# Editing a minibinder against a 2'-5' RNA ligase family protein

The target was a 2'-5' RNA ligase family protein from Hyphomicrobiales, possibly a single domain of it.

Target sequence: MDPSAACPLILTALFDAESARKFQTLRDRHFPARLNIVPAHLTLFHALPGQAAEAIATDLRDLCRDIPPFAFQVSGLRFLGRGVALAIDAPALVAARARLAADWRPSLSAQDRQGFAPHVTVQNKVDFKAARRLHDAMMVDLPEINGAVLGLRLWRYLNGPWEPVETCPFQADVAEKLPKRS

Starting binder, 65 residues: NDELFKEIAKFLVKNYSLNTADDMLYTLLKAVEKYGSEESKEAVIRLWEIVLDEFDEAYPGILNN

Backbone model:
């Protein structure tokens, strides 16, 4: 019996490299160093069934085949009580997530069945006053991060670290007629 | 009154959702800061912190990353 196969799966967005570095810089600055053990991320689903990993990966490849990379922007903040997240405006990501949620609904956890408000956490696990100070400071000087979502990334949660399972790039052509062999 | 703010906070925390309840709790916190006592503000914050600690224990690393 493979006990890791039962570990839940996490689905995240794949950002362009420059945006990912900017998110990571903010997280490295504000997230407590001892607890900063995963990269900055935007989670679509927190706990997908681990034993369905191949079926989930197949569904992701099928979805991503027909979606081009698309734009996102930081649109605001979320106050988490003990941290701060950047709110992300990416309507195509919301639409892609909704398609997966409809297909996967019988398997979704209670949290993952709830509404989707895309965000990138830059601080968590600090006291309330520290979180409020960062939130108020960022309300005055909101980080300007704009870029592209390039795909989706699937992970297995190993009770702390995240193990990569698959990266599924968005493959549809953004430019209308640029086949590689035209 | 102050007791009403605490009862609303308990209700929102009991029905917590990462996508809806934190917006409502933040809105409540702003209301308590404007219209409530410092004691009511501290009580709302304490209740919020207790629930976040309980979620961290139940779902370490998944919910609060």
């Amino acid at each position: 019996m493979d006990p890791s196969a039962a570990c839940p799966l996490i689905l995240t967005a794949l950002f362009d490299a420059e945006s990912a570095r900017k998110f990571q810089t903010l997280r490295d600055r504000h997230f407590p160093a001892r607890l900063n053990i995963v990269p900055a991320h935007l989670t679509l689903f927190h706990a997908l069934p681990g034993q369905a990993a191949e079926a989930i990966a197949t569904d992701l490849r099928d979805l991503c085949r027909d979606i081009p990379p698309f734009a996102f922007q930081v649109s605001g903040l979320r106050f988490l009580g003990r941290g701060v997240a950047l709110a992300i405006d990416a309507p195509a990501l919301v639409a892609a997530r909704a398609r997966l949620a409809a297909d996967w609904r019988p398997s979704l956890s209670a949290q993952d069945r709830q509404g989707f408000a895309p965000h990138v956490t830059v601080q968590n696990k600090v006291d309330f006053k520290a979180a409020r100070r960062l939130h108020d400071a960022m309300m005055v000087d909101l980080p300007e991060i704009n870029g592209a979502v390039l795909g989706l990334r699937l992970w297995r949660y190993l009770n702390g670290p995240w193990e990569p399972v698959e990266t599924c790039p968005f493959q549809a052509d953004v430019a209308e007629k640029l086949p590689k062999r035209s | 009154n102050d007791e009403l703010f605490k009862e609303i906070a308990k209700f929102l925390v009991k029905n917590y959702s990462l996508n809806t309840a934190d917006d409502m709790l933040y809105t409540l916190l702003k209301a308590v800061e404007k219209y409530g006592s410092e004691e009511s503000k501290e009580a709302v914050i304490r209740l919020w912190e207790i629930v976040l600690d309980e979620f961290d224990e139940a779902y370490p690393g998944i919910l609060n990353n």

The site included a strand and loop running from target Arg78 to Arg82, and a nearby helix bearing Phe128, Arg132 and His135. The binder met this surface with its second and third helices, while its C-terminal tail reached toward target Gln111, Asn124 and Trp162.

All structures and effects on binding were computed predictions rather than measurements. Each design was made from, and compared with, the best one so far, called the template.

## L18I+W48L

Our calculations indicated that L18I+W48L disfavored complex formation. Binder Trp48, in the third helix, had rested against target Phe79, Leu80, Gly81 and Phe128, whereas Leu18, in the second, only grazed target Gln111. The variant could not be placed reliably. Loss of the aromatic ring was a plausible cause, but the edits were not separated, and neither was kept.

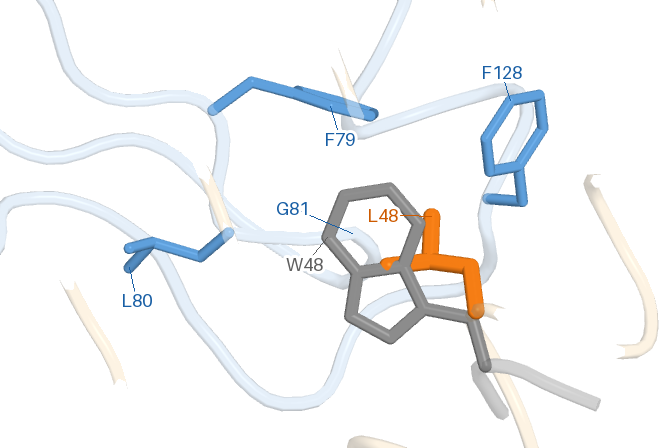
W48L beside target Phe79, Leu80, Gly81 and Phe128, with the old side chain gray, the new one orange and target residues blue. Dashes in these pictures mark polar contacts in a single prediction; the discussion ignores those that don't recur across predictions.

## W48F

W48F appeared, in the model, to improve binding greatly. Phenylalanine reached the same target residues as tryptophan, suggesting that a smaller ring fitted this shallow surface better. Elsewhere, backbone hydrogen bonds formed from binder Tyr16 and Leu18 to target Gln111, and from binder Asn19 to target Arg78, although binder Glu49 and Pro60 lost contacts. This design became the template.

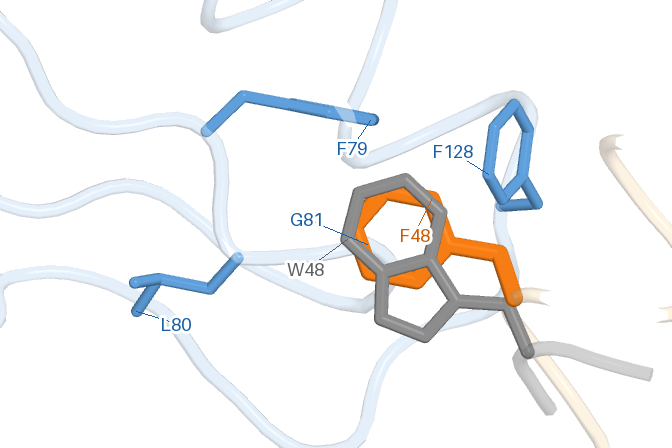
W48F with target Phe79, Leu80, Gly81 and Phe128.

## N65Y

The N65Y variant's predicted affinity decreased sharply. In the template, the binder's last residue made a backbone hydrogen bond with target Thr121; with tyrosine there, no dependable binding mode emerged. The ring may have been too bulky for the space around the tail's end. Asn65 was retained.

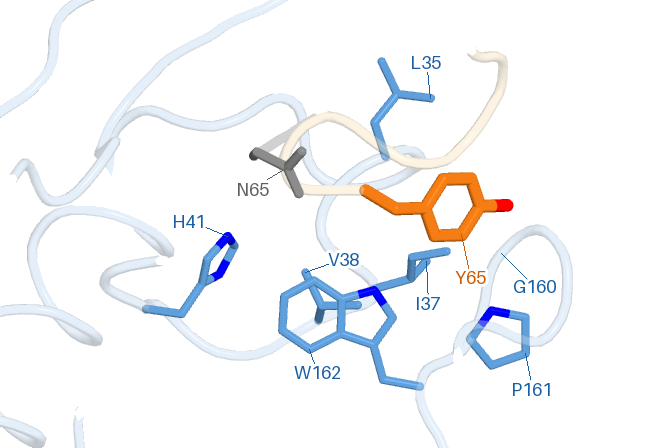
N65Y, laid onto the earlier design's pose, near target Val38, His41 and Trp162.

## I62E

With I62E, the binder was predicted to bind about as tightly as the template. Ile62, in the tail, had leaned on target Gln111, while glutamate merely brushed target Tyr157. Binder Tyr16, Leu18 and Tyr59 also lost their contacts with Gln111, so these were apparently not indispensable. The template was unchanged.

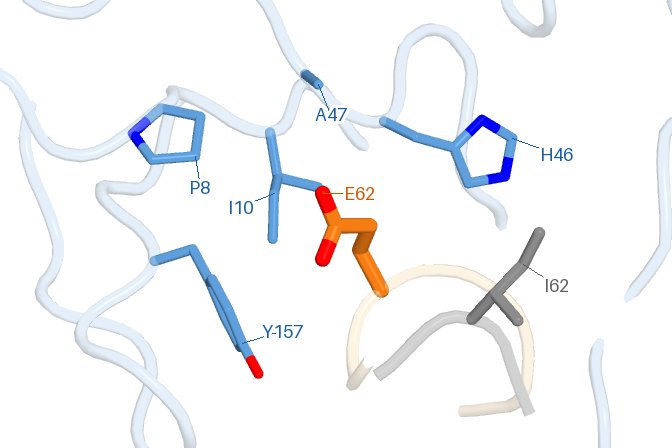
I62E near target Pro8, His46, Ala47 and Tyr157, with the old binder laid onto the new pose.

## D53G

Once the binder acquired D53G, the complex was expected to be much less stable. Asp53, in the third helix, had only marginal contact with target Arg82, and glycine had no consistent partner. Binder Leu29 left target Phe79, and the hydrogen bonds to target Gln111 disappeared, despite new contacts at binder Asn19 and Asn64. The rejected edit removed a negative charge near an arginine and probably also weakened the helix, since glycine favors flexibility.

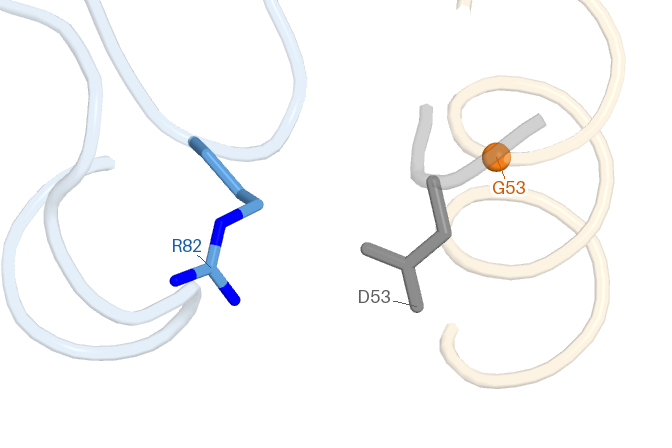
D53G beside target Arg82.

## I45W

For I45W, computed binding was far weaker than the template's. Ile45, in the third helix, had contacted target Phe128; tryptophan extended to Phe79, Arg132 and His135 as well. The binder shifted, gaining contacts through Asp22 and Tyr26 but losing the bonds to target Gln111 and the contact between binder Leu29 and target Phe79. The indole seemingly won its extra surface by displacing the binder, and Ile45 stayed.

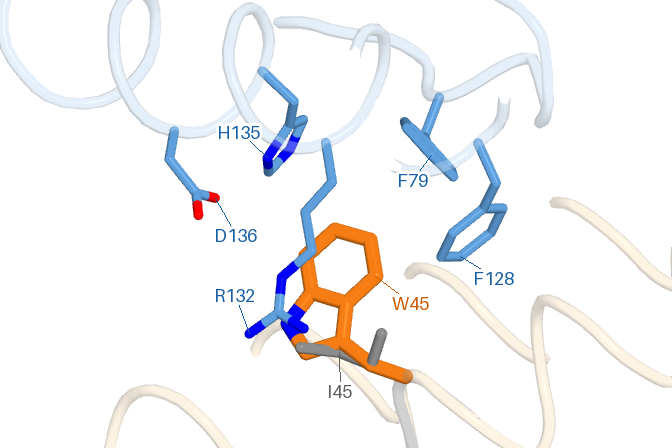
I45W among target Phe79, Phe128, Arg132 and His135, with the old binder laid onto the shifted pose.

## L29R+I62L

Our calculations indicated that L29R+I62L strongly disfavored complex formation. Leu29, in the binder's second helix, had nestled against target Phe79 and Phe128, and Ile62 against target Gln111. The variant had no well-defined placement and was dropped. Arginine was the likelier culprit, since it put a positive charge on an aromatic patch near target Arg132 and position 62 had tolerated glutamate, but it was not tested alone.

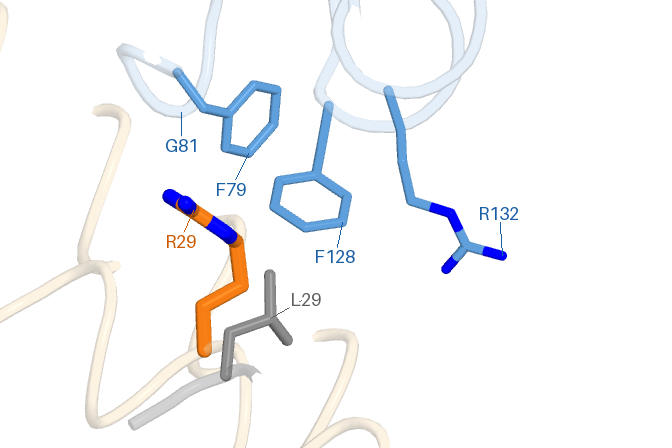
L29R with target Phe79, Gly81, Phe128 and Arg132.

## S17H

S17H appeared to impair predicted binding. Ser17, in the loop before the binder's second helix, lay against target Gln114. Histidine added a backbone hydrogen bond there and reached target Gln111, but neighboring binder Tyr16 and Leu18 lost their bonds to Gln111, and Leu29 left target Phe79. The larger side chain may have disturbed the loop's seating, and serine was kept.

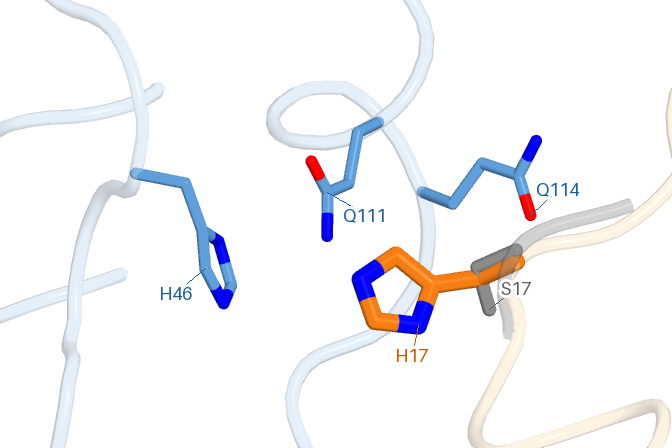
S17H near target His46, Gln111 and Gln114.

## D53N

The D53N variant's computed affinity decreased. Like aspartate, asparagine sat at the fringe of target Arg82, while binder Tyr16, Leu18 and Tyr59 lost contact with target Gln111. Because the amide preserved size but removed charge, this result and that of D53G suggested that attraction to Arg82 mattered even without close contact. Asp53 remained.

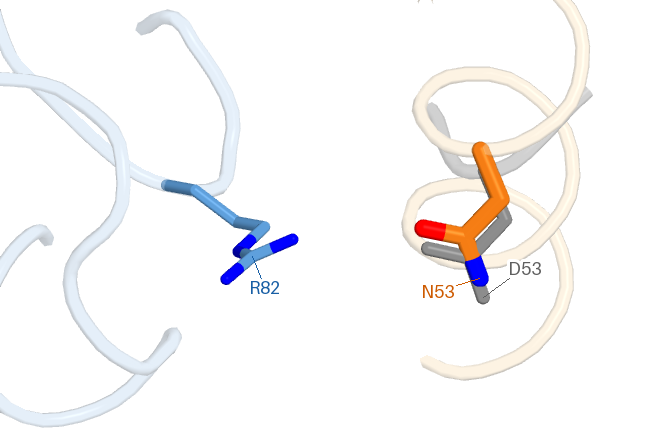
D53N beside target Arg82.

## L63F

With L63F, the binder was predicted to bind more tightly. Leu63, in the tail, had touched target Lys125 and made a backbone hydrogen bond with Asn124. Phenylalanine instead settled against target His46 and Gln111, and binder Ile62 moved from Gln111 to His46. Binder Asp56 lost its salt bridge to target Lys125, and Asn64 its bond to target Arg27. The rearranged tail may have fitted better in this background, and the design became the template.

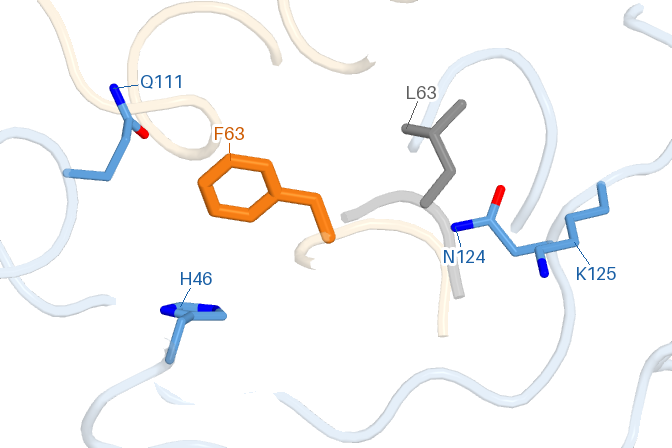
L63F with target His46, Gln111, Asn124 and Lys125.

## D22L

With D22L in place, the complex was expected to be less stable. Asp22, in the binder's second helix, skirted target Arg78, Phe79 and Leu80. Leucine made firmer contact with Leu80, but binder Tyr16 and Leu18 lost their bonds to target Gln111 and the tail's contacts changed. A nonpolar side chain may have been a poor match for the polar backbone at this strand's edge. The edit was discarded.

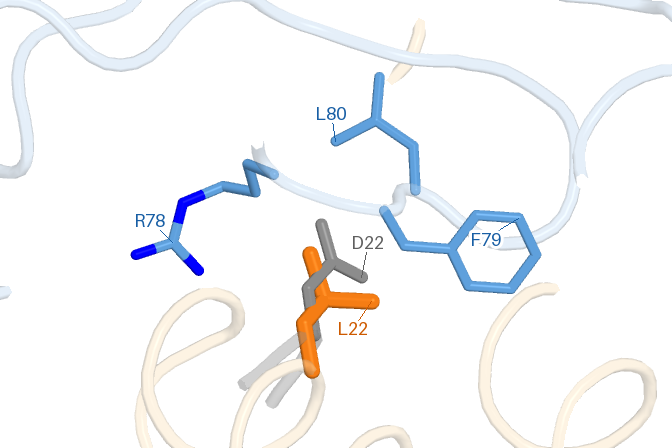
D22L beside target Arg78, Phe79 and Leu80.

## Y26F+E49S

For Y26F+E49S, modelled binding was far weaker than the template's. Binder Tyr26, in the second helix, had lain against target Phe79 and His135, while Glu49, in the third, lightly touched target Arg82 and Phe128. No credible pose was found for the variant. Losing the hydroxyl, the negative charge or both could have been responsible, and neither edit was carried forward.

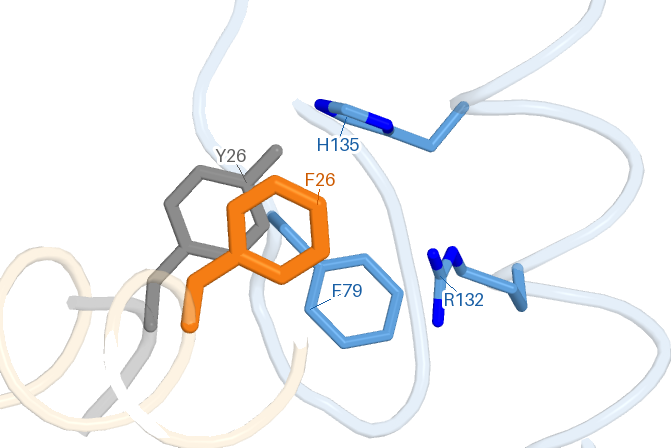
Y26F with target Phe79, Arg132 and His135.

## Y16T

Our calculations indicated that Y16T was roughly neutral toward complex formation. Threonine preserved this binder loop residue's backbone hydrogen bond with target Gln111, and no other contacts changed. The ring therefore seemed unnecessary, although the template kept Tyr16.

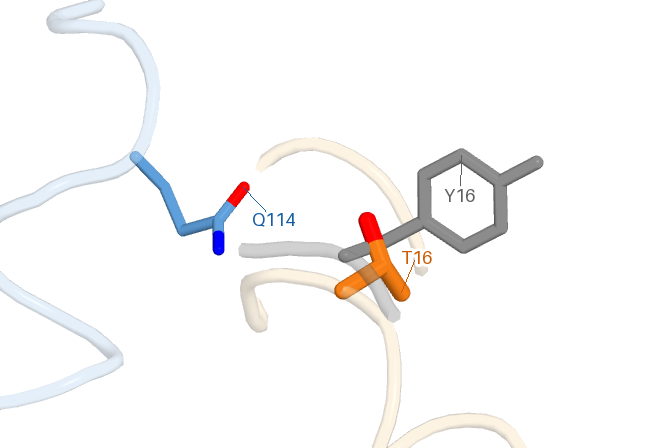
Y16T near target Gln114.

## D22Q+E49D

D22Q+E49D appeared to improve modelled binding. Where binder Asp22 had made only glancing contacts, glutamine lay against target Leu80 and hydrogen-bonded to its backbone. Its amide could supply a donor that aspartate and leucine lacked. Binder Asp49 replaced glutamate's loose contacts with a salt bridge and a backbone hydrogen bond to target Arg82. Binder Asp56 also paired with Arg82, while Phe48 lost touch with target Phe128. This comparison could not apportion the credit, and both edits entered the template.

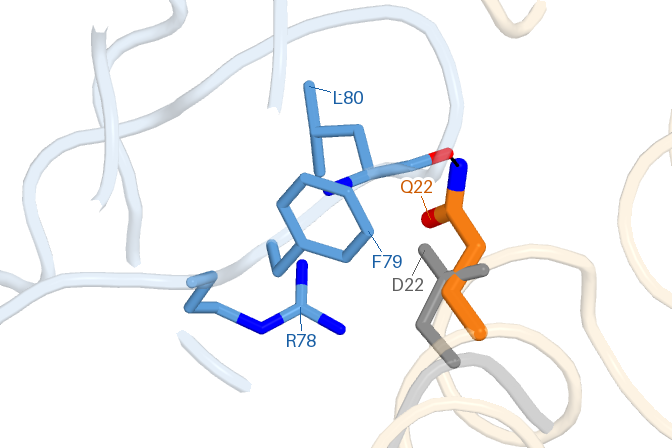
D22Q beside target Arg78, Phe79 and Leu80.

## Y16F+D56E

The Y16F+D56E variant's predicted affinity decreased. Binder Phe16 lacked tyrosine's backbone hydrogen bond to target Gln111, and the longer acid at position 56, in the third helix, switched its salt bridge from target Arg82 to Lys125. Binder Leu18 also lost its bond to Gln111, and Ile62 moved toward that residue from target Pro8 and Ala47. Either edit could have caused the decline, and both were rejected.

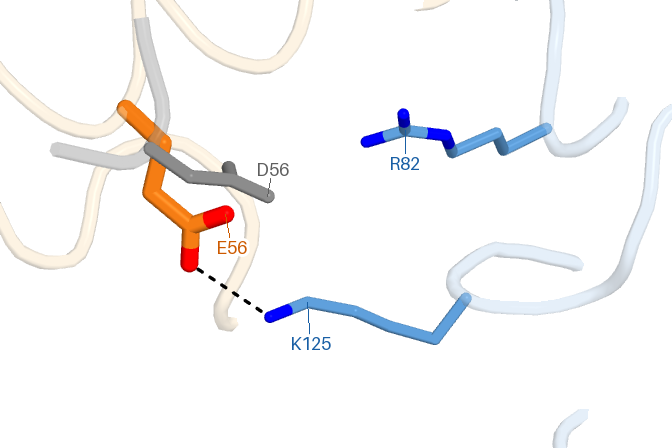
D56E with target Arg82 and Lys125.

## D49E

With D49E, the binder was predicted to bind much like the template. Restoring glutamate removed the salt bridges from binder positions 49 and 56 to target Arg82, but returned binder Phe48 to target Phe128. Since this variant retained Gln22, it pointed to D22Q as the main source of the earlier gain. Either acid served at position 49, and Asp49 stayed.

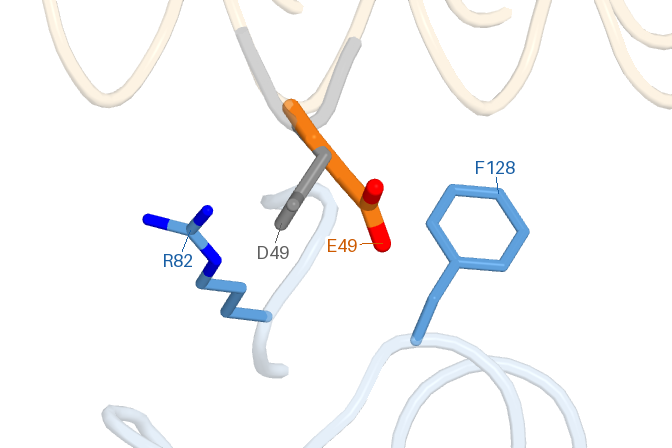
D49E near target Arg82 and Phe128.

## E33W

With E33W introduced, the complex was expected to be about as stable as before. Glu33, in the binder's second helix, had formed a salt bridge with target Arg132. Tryptophan instead lay against Arg132 and Phe128, while binder Ile62 lost contact with target Pro8 and Ala47. Aromatic contact may have compensated for the ion pair. The template was unchanged.

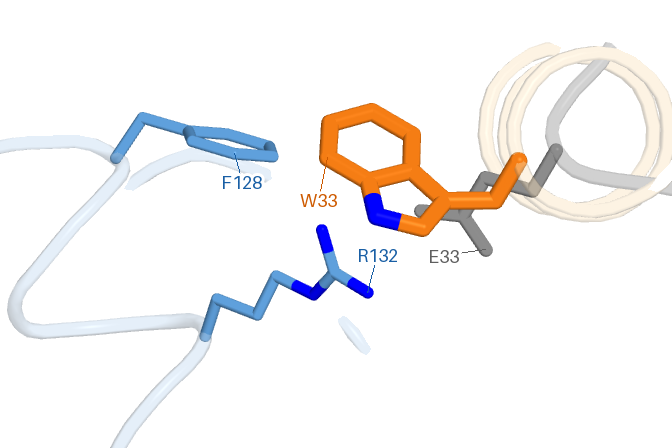
E33W with target Phe128 and Arg132.

## D49E+F63S

For D49E+F63S, computed binding was on par with the template's. Binder Glu49 again loosened its hold on target Arg82. Binder Ser63 gave up the ring's contacts with target His46 and Gln111 for a backbone hydrogen bond to Asn124, and binder Asp56 paired with target Lys125. As D49E alone was neutral, Phe63 seemed dispensable by this stage. The contacts did not explain why serine sufficed when leucine, with a similar backbone bond, had earlier done less well. The edits were not adopted.

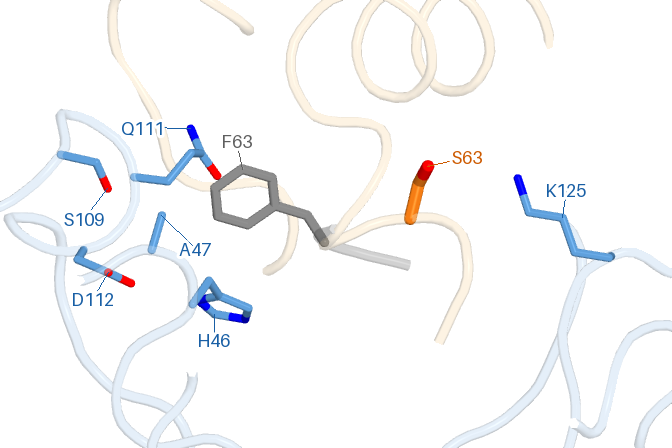
F63S near target His46, Gln111 and Lys125.

## What the target wanted from a binder

The best design carried D22Q+W48F+E49D+L63F. It had a confidently modelled interface and was predicted to bind far better than the starting binder.

Final sequence: NDELFKEIAKFLVKNYSLNTAQDMLYTLLKAVEKYGSEESKEAVIRLFDIVLDEFDEAYPGIFNN

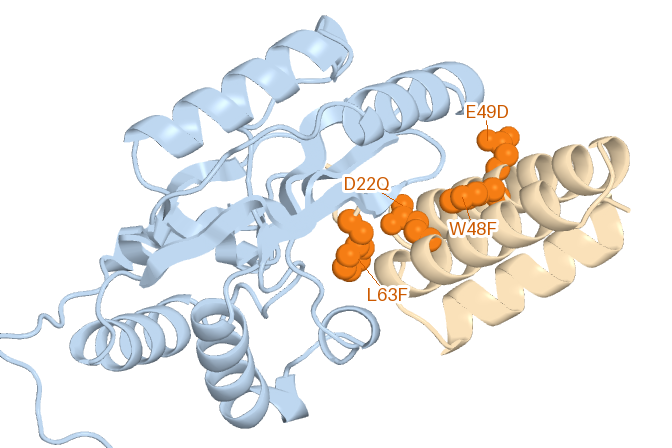
The final complex, with the target pale blue, the binder pale orange and side chains differing from the start as orange spheres.

The predictions favored a closely fitted hydrophobic center. Binder Tyr26, Leu29, Ile45, Phe48 and Leu52 covered target Phe79 to Arg82, Phe128 and His135. Phenylalanine was preferred to tryptophan at position 48, and isoleucine to tryptophan at 45. Leu48, Arg29 and Phe26 each appeared only in unfavorable pairs, so they warranted caution without being individually ruled out.

Around that center, the predictions favored polar partners: glutamine at binder position 22 for the backbone of target Leu80, and acids facing target Arg82. Aspartate was preferred at 53, and either acid served at 49. Binder Asp56 also paired with Arg82, and Asp23 with target Arg78.

Binder positions 16, 33, 62 and 63 tolerated quite different side chains, although phenylalanine had outperformed leucine at 63. The predictions argued against histidine at 17, leucine at 22, tryptophan at 45, glycine or asparagine at 53, and tyrosine at 65. Added bulk could create new local contacts and still weaken predicted binding, apparently by unsettling the rest of the interface.